Substitutions in an antibody Fv directed at a Bradyrhizobium DUF3658 protein

The target is a DUF3658 domain-containing protein from Bradyrhizobium, or possibly one domain of it. Its sequence is: MLSILDGIMFPMHSLLTVGGKMSPELVDQTILASCKPQFLKVIRIIGDVDRVMNGTKVDFIADRIKALVKAGRLEAAGNLNRWEASEIRLTGK

The site spans helices and loops, mixing hydrophobic and charged side chains. The starting binder is this antibody Fv: VH: QVQLKQSGPGLVAPSQSLSITCTVSGFSFQLHDFSWVRQPPGKGLEWLGVIKVDGSTSYNSALKSRLTISKDNSKSQVFLKMNSLQSEDTARYYCASLNVTRLDISYWGQGTSVTVSA VL: DVLMTQSPLSLPVSLGDQASISCRSSQSLLDEKGDNLLEWYLQKPGQSPKLLIYKGSERASGVPNRFSGSGSGTDFTLKISRVEAEDLGVYYCFQNYYGPYTFGGGTKLEIK

Co-folded model of the target and the binder:
Amino acid sequence: MLSILDGIMFPMHSLLTVGGKMSPELVDQTILASCKPQFLKVIRIIGDVDRVMNGTKVDFIADRIKALVKAGRLEAAGNLNRWEASEIRLTGK
Amino acid sequence: QVQLKQSGPGLVAPSQSLSITCTVSGFSFQLHDFSWVRQPPGKGLEWLGVIKVDGSTSYNSALKSRLTISKDNSKSQVFLKMNSLQSEDTARYYCASLNVTRLDISYWGQGTSVTVSA
Amino acid sequence: DVLMTQSPLSLPVSLGDQASISCRSSQSLLDEKGDNLLEWYLQKPGQSPKLLIYKGSERASGVPNRFSGSGSGTDFTLKISRVEAEDLGVYYCFQNYYGPYTFGGGTKLEIK
């Protein structure tokens, strides 16, 4: 329903998430964009994704974080099964 | 949209226990701390305790021997249990939430009116 | 426990007046990041409390700009620049820095 008006990309959360909950690729991109080389709390990253991708379930975001760590894109400190007490960062060069 | 719906008994006999369930919809339950607050008739607000995102709890000092706060993330529910109720525990009991990643929003349930009488 | 003292207990005003409500804590609420862990709530008659101000001075989402919070450490003030009929109720300050967390005793805003 929402469209690009007059050719300008809107910074609208609904355009990125319209009908698109459970889009692993968009969630992964948002996770990676929120992370830094230094460790940040996982709950902060999940909160950032939740704000941008309204309607995406927290457990799905947490599972994508685990997948990104397994794929070598992120490093974790702590047990990601208890993400409430864990930290992540972008993998070093 | 966001709702914190409370359920529980309205009338409790002295020395019995109170159990209230707060059922949450419309937001990311796991990102919130949840507090319980009560208000005796005609009086001010009294904080009872909190359950944090990580599951840790903290309680009102005078009441903590009688209070248990717990939650179930899979059901989006927060629970208050209070033992050994007396007449002075008559109050309206509220659950309230705070998103720990967004401090500008706090949500409150409608409150549960609890009367302790024989 | 941190004692939160509000004044006045009752504040009668005319519509359109400015209102000022004071809250004093027995201990500093200023944390190491420079944030004051002090909130203001309004409870309208027959309703649940509603967050107005967080961190001592920041307006919560959807709160009109006629509400402002100021102060730091132990002394805090809530101001309403032009009181409207919908502003009636009891205002509470609340600290969430030191457990157990505590409310002030409340200030009842009344229209004359």
């Amino acid at each position: 329903m929402l469209s690009i008006l007059d050719g300008i990309m809107f910074p609208m959360h609904s355009l990125l998430t319209v009908g698109g909950k459970m889009s692993p690729e968009l969630v992964d991109q948002t996770i990676l964009a929120s992370c830094k080389p230094q460790f940040l709390k996982v709950i902060r990253i999940i909160g950032d994704v939740d704000r941008v991708m309204n309607g995406t379930k927290v457990d799905f975001i947490a599972d994508r974080i685990k997948a990104l760590v397994k794929a070598g894109r992120l490093e974790a400190a702590g047990n990601l099964n208890r993400w409430e007490a864990s930290e992540i960062r972008l993998t070093g060069k | 949209q966001v709702q914190l719906k409370q359920s529980g008994p309205g009338l409790v006999a002295p020395s019995q226990s109170l159990s209230i369930t707060c059922t949450v919809s419309g937001f990311s339950f796991q990102l919130h701390d949840f507090s319980w607050v009560r208000q005796p008739p005609g009086k001010g607000l009294e904080w009872l305790g909190v359950i944090k995102v990580d599951g840790s709890t903290s309680y009102n000092s005078a009441l903590k021997s009688r209070l248990t706060i717990s939650k179930d993330n899979s059901k989006s529910q927060v629970f208050l249990k209070m033992n050994s109720l007396q007449s002075e525990d008559t109050a309206r009991y509220y659950c309230a939430s705070l998103n720990v990643t967004r401090l500008d929003i706090s949500y409150w349930g409608q409150g549960t009116s609890v009367t302790v009488s024989a | 426990d941190v004692l939160m003292t509000q004044s006045p207990l009752s504040l009668p005003v005319s519509l359109g007046d400015q209102a000022s409500i004071s809250c004093r804590s027995s201990q500093s609420l200023l944390d190491e990041k420079g944030d004051n862990l002090l909130e203001w709530y309004l409870q309208k008659p027959g309703q649940s409390p509603k967050l107005l101000i967080y961190k001592g001075s920041e307006r919560a989402s959807g709160v009109p700009n006629r509400f402002s919070g100021s102060g730091s450490g132990t002394d805090f003030t809530l101001k309403i620049s032009r009181v409207e009929a919908e502003d009636l109720g009891v205002y509470y300050c609340f600290q969430n820095y030191y457990g157990p967390y505590t409310f002030g005793g409340g200030t009842k805003l009344e229209i004359k």

Numbering runs sequentially along each chain. Every structure and every effect on binding described here is computed, not measured. The starting design, which has no reliable pose on the target, serves as the first running best.

The first mutant carries heavy-chain p.Val53His in CDR-H2 and p.Thr101Asp in CDR-H3, where the original contacts are unknown. It is predicted to bind more weakly than the start and is dropped. It also lacks a reliable pose, so contacts cannot explain the result.

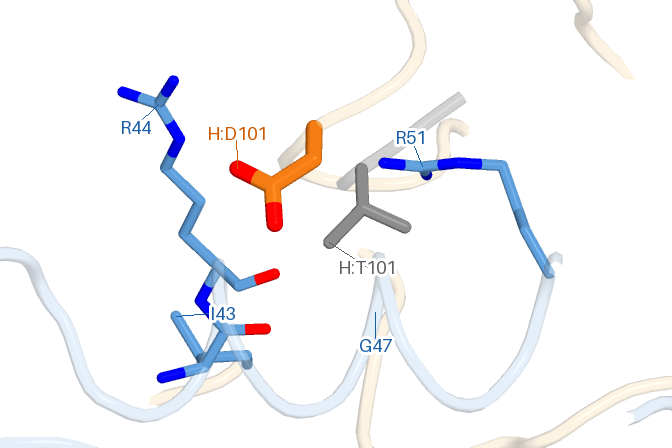
Heavy-chain p.Thr101Asp, with the old side chain gray, the new one orange, and target Ile43, Arg44, Gly47 and Arg51 blue. Dashes in these pictures mark polar contacts in a single prediction; the text goes by what most predictions agree on, which may be fewer bonds.

Heavy-chain p.Ser28Pro replaces a CDR-H1 serine whose contacts are likewise unknown. Predicted binding is weaker, and serine stays. Proline may constrain the loop unfavorably, but the pose is too uncertain to tell.

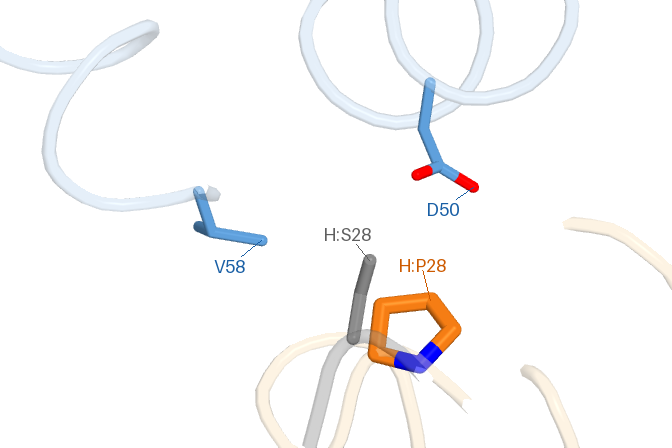
Heavy-chain p.Ser28Pro with target Asp50 and Val58.

Heavy-chain p.Ser28Asn and p.Arg102Gln alter CDR-H1 and CDR-H3, again at residues without assignable contacts. This mutant is predicted to bind more tightly and becomes the running best. A pose now emerges: heavy-chain Asn28 hydrogen-bonds to target Asp50 and the Thr56 backbone and rests against Asp50 and Val58, while heavy-chain Gln102 lies against target Arg51. The asparagine may anchor its loop, and the neutral glutamine may relieve repulsion between arginines, but their contributions cannot be separated.

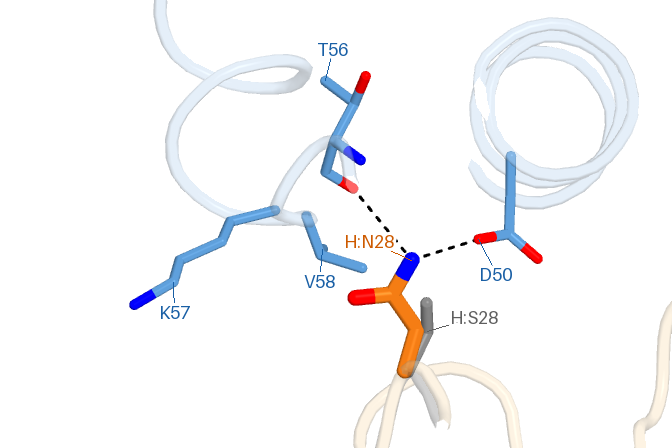
Heavy-chain p.Ser28Asn with target Asp50, Thr56, Lys57 and Val58.

Heavy-chain p.Asn28Lys replaces that asparagine, while p.Thr101Glu replaces a threonine that touches target Ile43 and Gly47 and makes a backbone hydrogen bond with Arg51. The pair is predicted to bind far more weakly and is discarded. No dependable pose remains. Lysine may fail to reproduce the amide's hydrogen bonds, and glutamate may sit poorly beside hydrophobic Ile43.

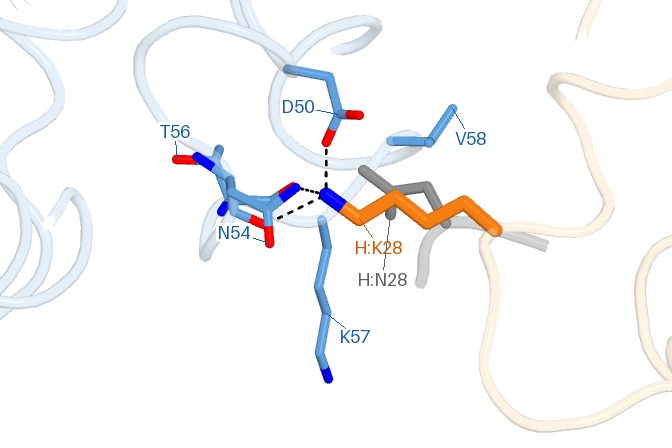
Heavy-chain p.Asn28Lys with target Asp50, Asn54, Thr56 and Val58.

Next come heavy-chain p.Gln30Asp and p.Val100Thr. The CDR-H1 glutamine touches target Val58 and Trp83 and hydrogen-bonds to Asp59; the CDR-H3 valine touches target Ile43. Much weaker binding is predicted, so the running best stands. The new contacts are uncertain, but aspartate could repel Asp59, and threonine brings a hydroxyl to a nonpolar contact.

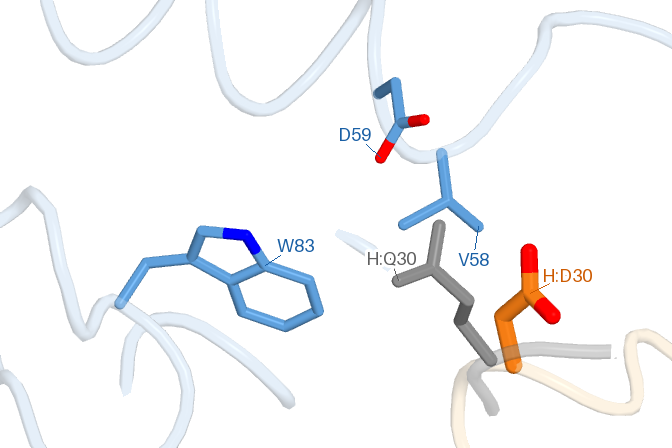
Heavy-chain p.Gln30Asp with target Val58, Asp59 and Trp83.

Heavy-chain p.Val53Phe enlarges a residue lying against target Ile43, Trp83 and Glu84, and p.Ser106Ala changes a CDR-H3 residue with no persistent target contact. The mutant is predicted to bind more tightly, and both substitutions carry forward. Phenylalanine keeps the same partners, and alanine makes no lasting contact. Heavy-chain Leu31 and Val100 lose contact with target Ile43, as heavy-chain Thr101 does with target Gly47. The aromatic ring plausibly fills the space by Ile43 and Trp83 better, though alanine could contribute indirectly.

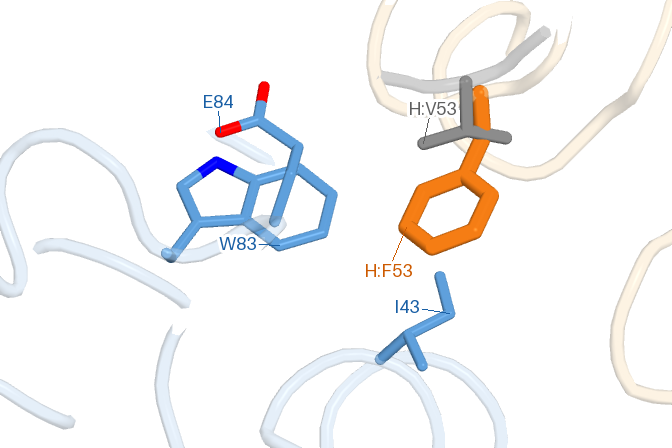
Heavy-chain p.Val53Phe with target Ile43, Trp83 and Glu84.

Heavy-chain p.Asn28Arg, on its own, replaces the asparagine that hydrogen-bonds to target Asp50 and the Thr56 backbone and touches Val58. It is predicted to bind far more weakly, so asparagine stays. Arginine forms a salt bridge with target Asp50, hydrogen-bonds to Asn54 and touches Gly55, but leaves Thr56 and Val58. Heavy-chain Val100 and Thr101 regain target Ile43 and Gly47, respectively, while heavy-chain Leu31 loses target Ile46. A new salt bridge apparently cannot make up for the short amide's fit.

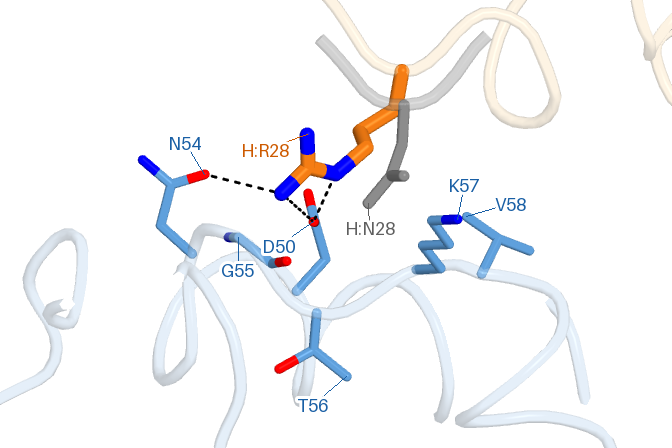
Heavy-chain p.Asn28Arg with target Asp50, Asn54, Gly55, Thr56 and Val58.

Heavy-chain p.Leu31Arg changes a CDR-H1 leucine set against target Ile46, Asp50 and Val58, and p.Gln102Trp changes the partner of target Arg51. Predicted binding is far weaker, and neither is kept. The mutant cannot be placed reliably. Charge in a largely hydrophobic contact, tryptophan's bulk, or both may be responsible.

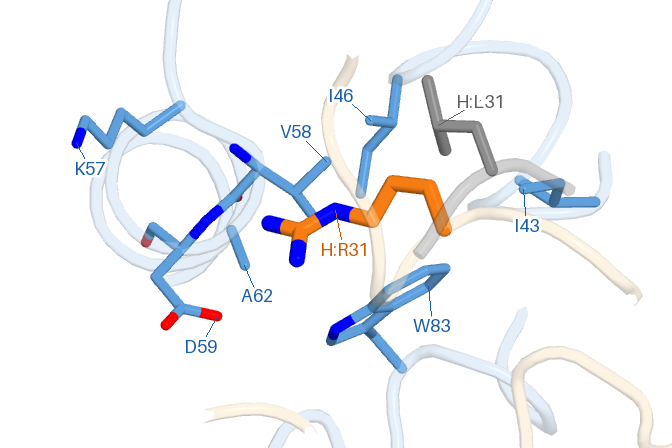
Heavy-chain p.Leu31Arg, laid onto the earlier pose, with target Ile43, Ile46, Val58 and Trp83.

Another mutant combines heavy-chain p.Asn28Arg and p.Leu31Gln, at residues that together cover target Ile46, Asp50, Thr56 and Val58. It is predicted to bind much more weakly and is set aside. Its pose is unresolved. Arginine is already unfavorable alone, so any cost of the polar glutamine remains uncertain.

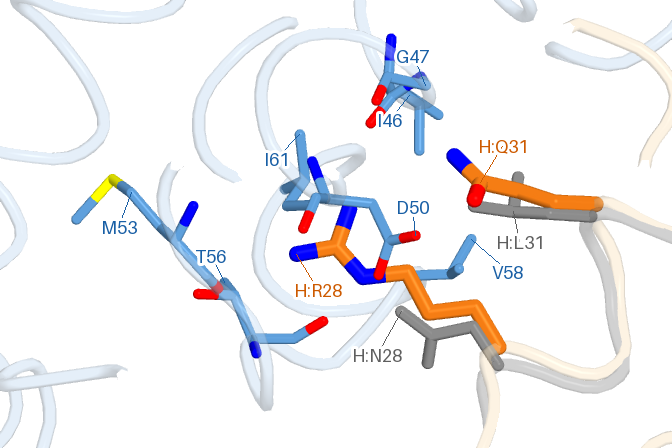
Heavy-chain p.Asn28Arg and p.Leu31Gln, laid onto the earlier pose, with target Ile46, Asp50, Thr56 and Val58.

Heavy-chain p.Phe53Val and p.Gln102Arg restore starting residues where phenylalanine meets target Ile43, Trp83 and Glu84 and glutamine meets target Arg51. The prediction is far weaker binding, leaving the running best unchanged. Both positions keep their partners; heavy-chain Leu31 and Val100 even recover target Ile43, and heavy-chain Thr101 recovers target Gly47. Contacts alone therefore do not explain the loss. A smaller hydrophobic surface or repulsion from Arg51 might.

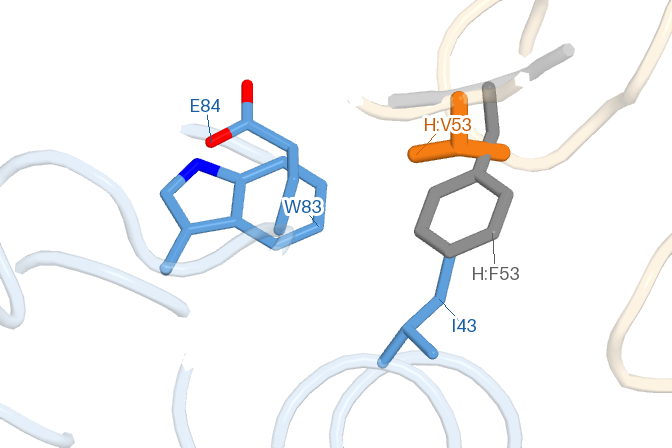
Heavy-chain p.Phe53Val with target Ile43, Trp83 and Glu84.

Heavy-chain p.Asn28Tyr puts an aromatic ring where asparagine meets target Asp50, Thr56 and Val58. This mutant is predicted to bind far more weakly and is dropped. No trustworthy pose results; tyrosine is probably too large to reproduce the close hydrogen bonding.

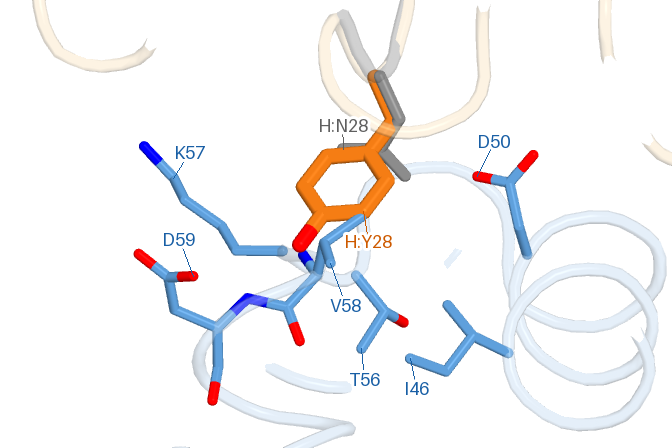
Heavy-chain p.Asn28Tyr, laid onto the earlier pose, with target Asp50, Thr56 and Val58.

Heavy-chain p.Asp54Phe in CDR-H2 and p.Gln102Met replace the neighbors of target Glu84 and Arg51, respectively. Together they are predicted to weaken binding greatly, and neither carries forward. The new contacts are unknown, but hydrophobic side chains may be poor company for these charged residues.

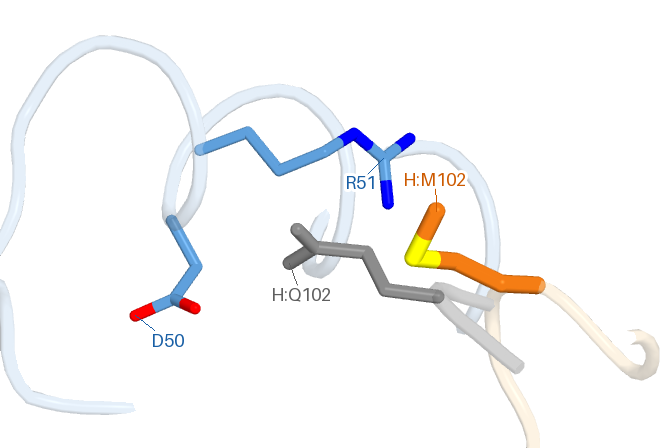
Heavy-chain p.Gln102Met with target Asp50 and Arg51.

Heavy-chain p.Asp54Ser and p.Thr101Ser shrink the residues touching target Glu84 and Ile43, respectively. This mutant is predicted to bind far more weakly, and the running best holds. With no settled pose, one can only suggest that threonine's methyl group matters against Ile43, or that aspartate helps shape its loop.

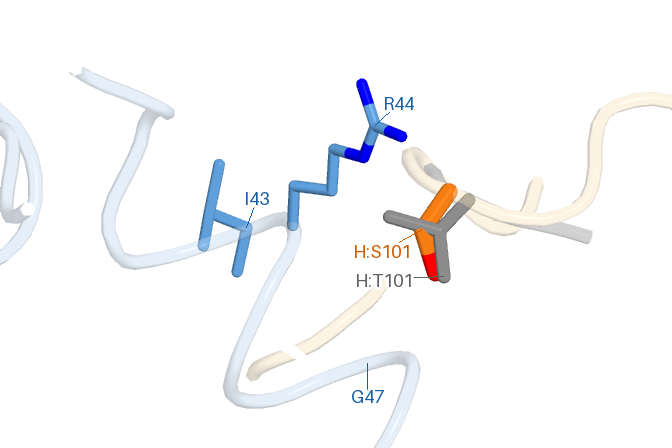
Heavy-chain p.Thr101Ser with target Ile43, Arg44 and Gly47.

Heavy-chain p.Leu98Lys changes a CDR-H3 leucine that has no consistent target contact. The mutant is predicted to bind more tightly and becomes the running best. Lysine makes no consistent contact either, but heavy-chain Val100 returns to target Ile43. The benefit is probably indirect, perhaps through loop shape, although that contact also returns in mutants predicted to bind more weakly.

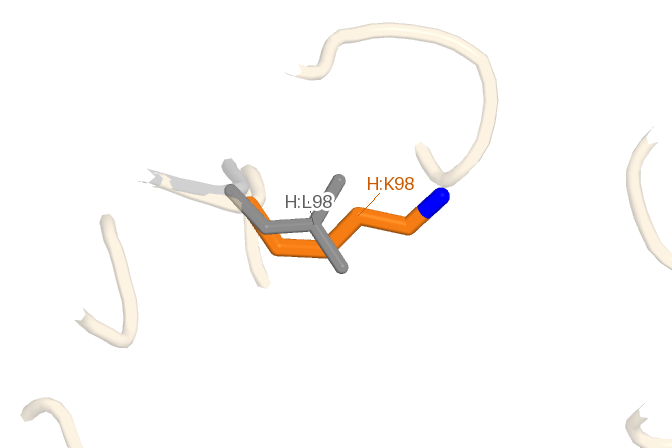
Heavy-chain p.Leu98Lys, with no target residue close enough to draw.

Heavy-chain p.Asn28Val and p.Gln30Arg replace the asparagine at target Asp50, Thr56 and Val58 and a glutamine now touching only Val58. Binding is predicted to be far weaker, so both are discarded. Arginine forms salt bridges with target Asp59 and Glu84 and rests on Trp83, but valine only grazes Asp50 and Val58. Heavy-chain Leu31 loses target Ile46, and heavy-chain Phe53 loses target Trp83. The lost hydrogen bonds and packing seem to outweigh the new charge pairs.

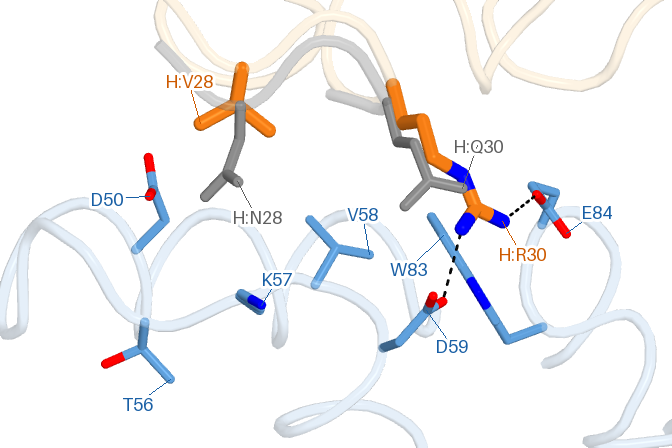
Heavy-chain p.Asn28Val and p.Gln30Arg with target Asp50, Val58, Asp59, Trp83 and Glu84.

Heavy-chain p.Asn28Ser shortens the same hydrogen-bonding asparagine, while p.Asp54Tyr enlarges the neighbor of target Glu84. The mutant is predicted to bind much more weakly and is not kept. Its placement is uncertain. Serine may be too short to bridge target Asp50 and Thr56, and tyrosine may crowd Glu84.

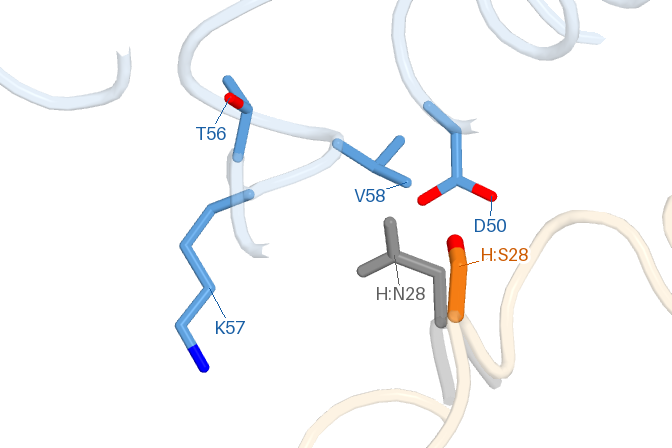
Heavy-chain p.Asn28Ser, laid onto the earlier pose, with target Asp50, Thr56, Lys57 and Val58.

The overall best carries heavy-chain p.Ser28Asn, p.Val53Phe, p.Leu98Lys, p.Arg102Gln and p.Ser106Ala, with the light-chain sequence unchanged. It is predicted to bind far more tightly than the start, with moderate confidence in the modelled interface. Its sequence is: VH: QVQLKQSGPGLVAPSQSLSITCTVSGFNFQLHDFSWVRQPPGKGLEWLGVIKFDGSTSYNSALKSRLTISKDNSKSQVFLKMNSLQSEDTARYYCASKNVTQLDIAYWGQGTSVTVSA VL: DVLMTQSPLSLPVSLGDQASISCRSSQSLLDEKGDNLLEWYLQKPGQSPKLLIYKGSERASGVPNRFSGSGSGTDFTLKISRVEAEDLGVYYCFQNYYGPYTFGGGTKLEIK

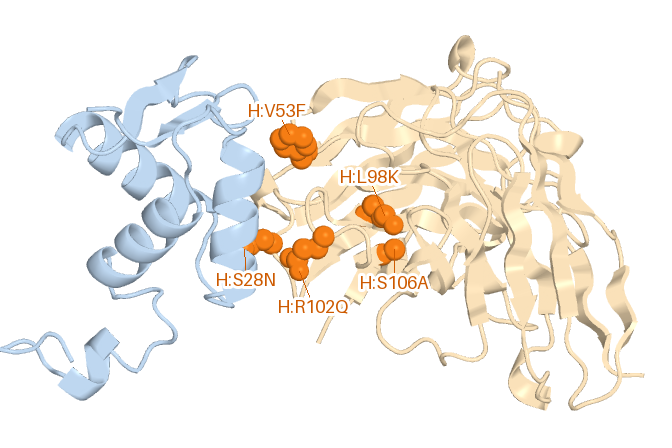
The whole final complex, with the target pale blue, the binder pale orange and side chains that differ from the start as orange spheres.

The predictions favor an interface carried by the heavy-chain loops. In CDR-H1 they favor a short amide, Asn28, bridging target Asp50 and the Thr56 backbone, with heavy-chain Gln30 on target Val58 and hydrophobic heavy-chain Leu31 against target Ile46 and Val58. Around target Ile43 they favor heavy-chain Val100, Thr101 and aromatic Phe53, which also reaches target Trp83. Polar heavy-chain Asp54 suits the position by target Glu84, neutral heavy-chain Gln102 suits target Arg51, and heavy-chain Lys98 appears to help indirectly. Only the preferences at heavy-chain positions 28 and 98 rest on single substitutions.

The predictions disfavor bulky replacements for heavy-chain Asn28 and, less certainly, added charge or polarity at the hydrophobic contacts and positive or hydrophobic side chains facing target Arg51. They also argue against gaining salt bridges at the expense of close packing and well-placed hydrogen bonds.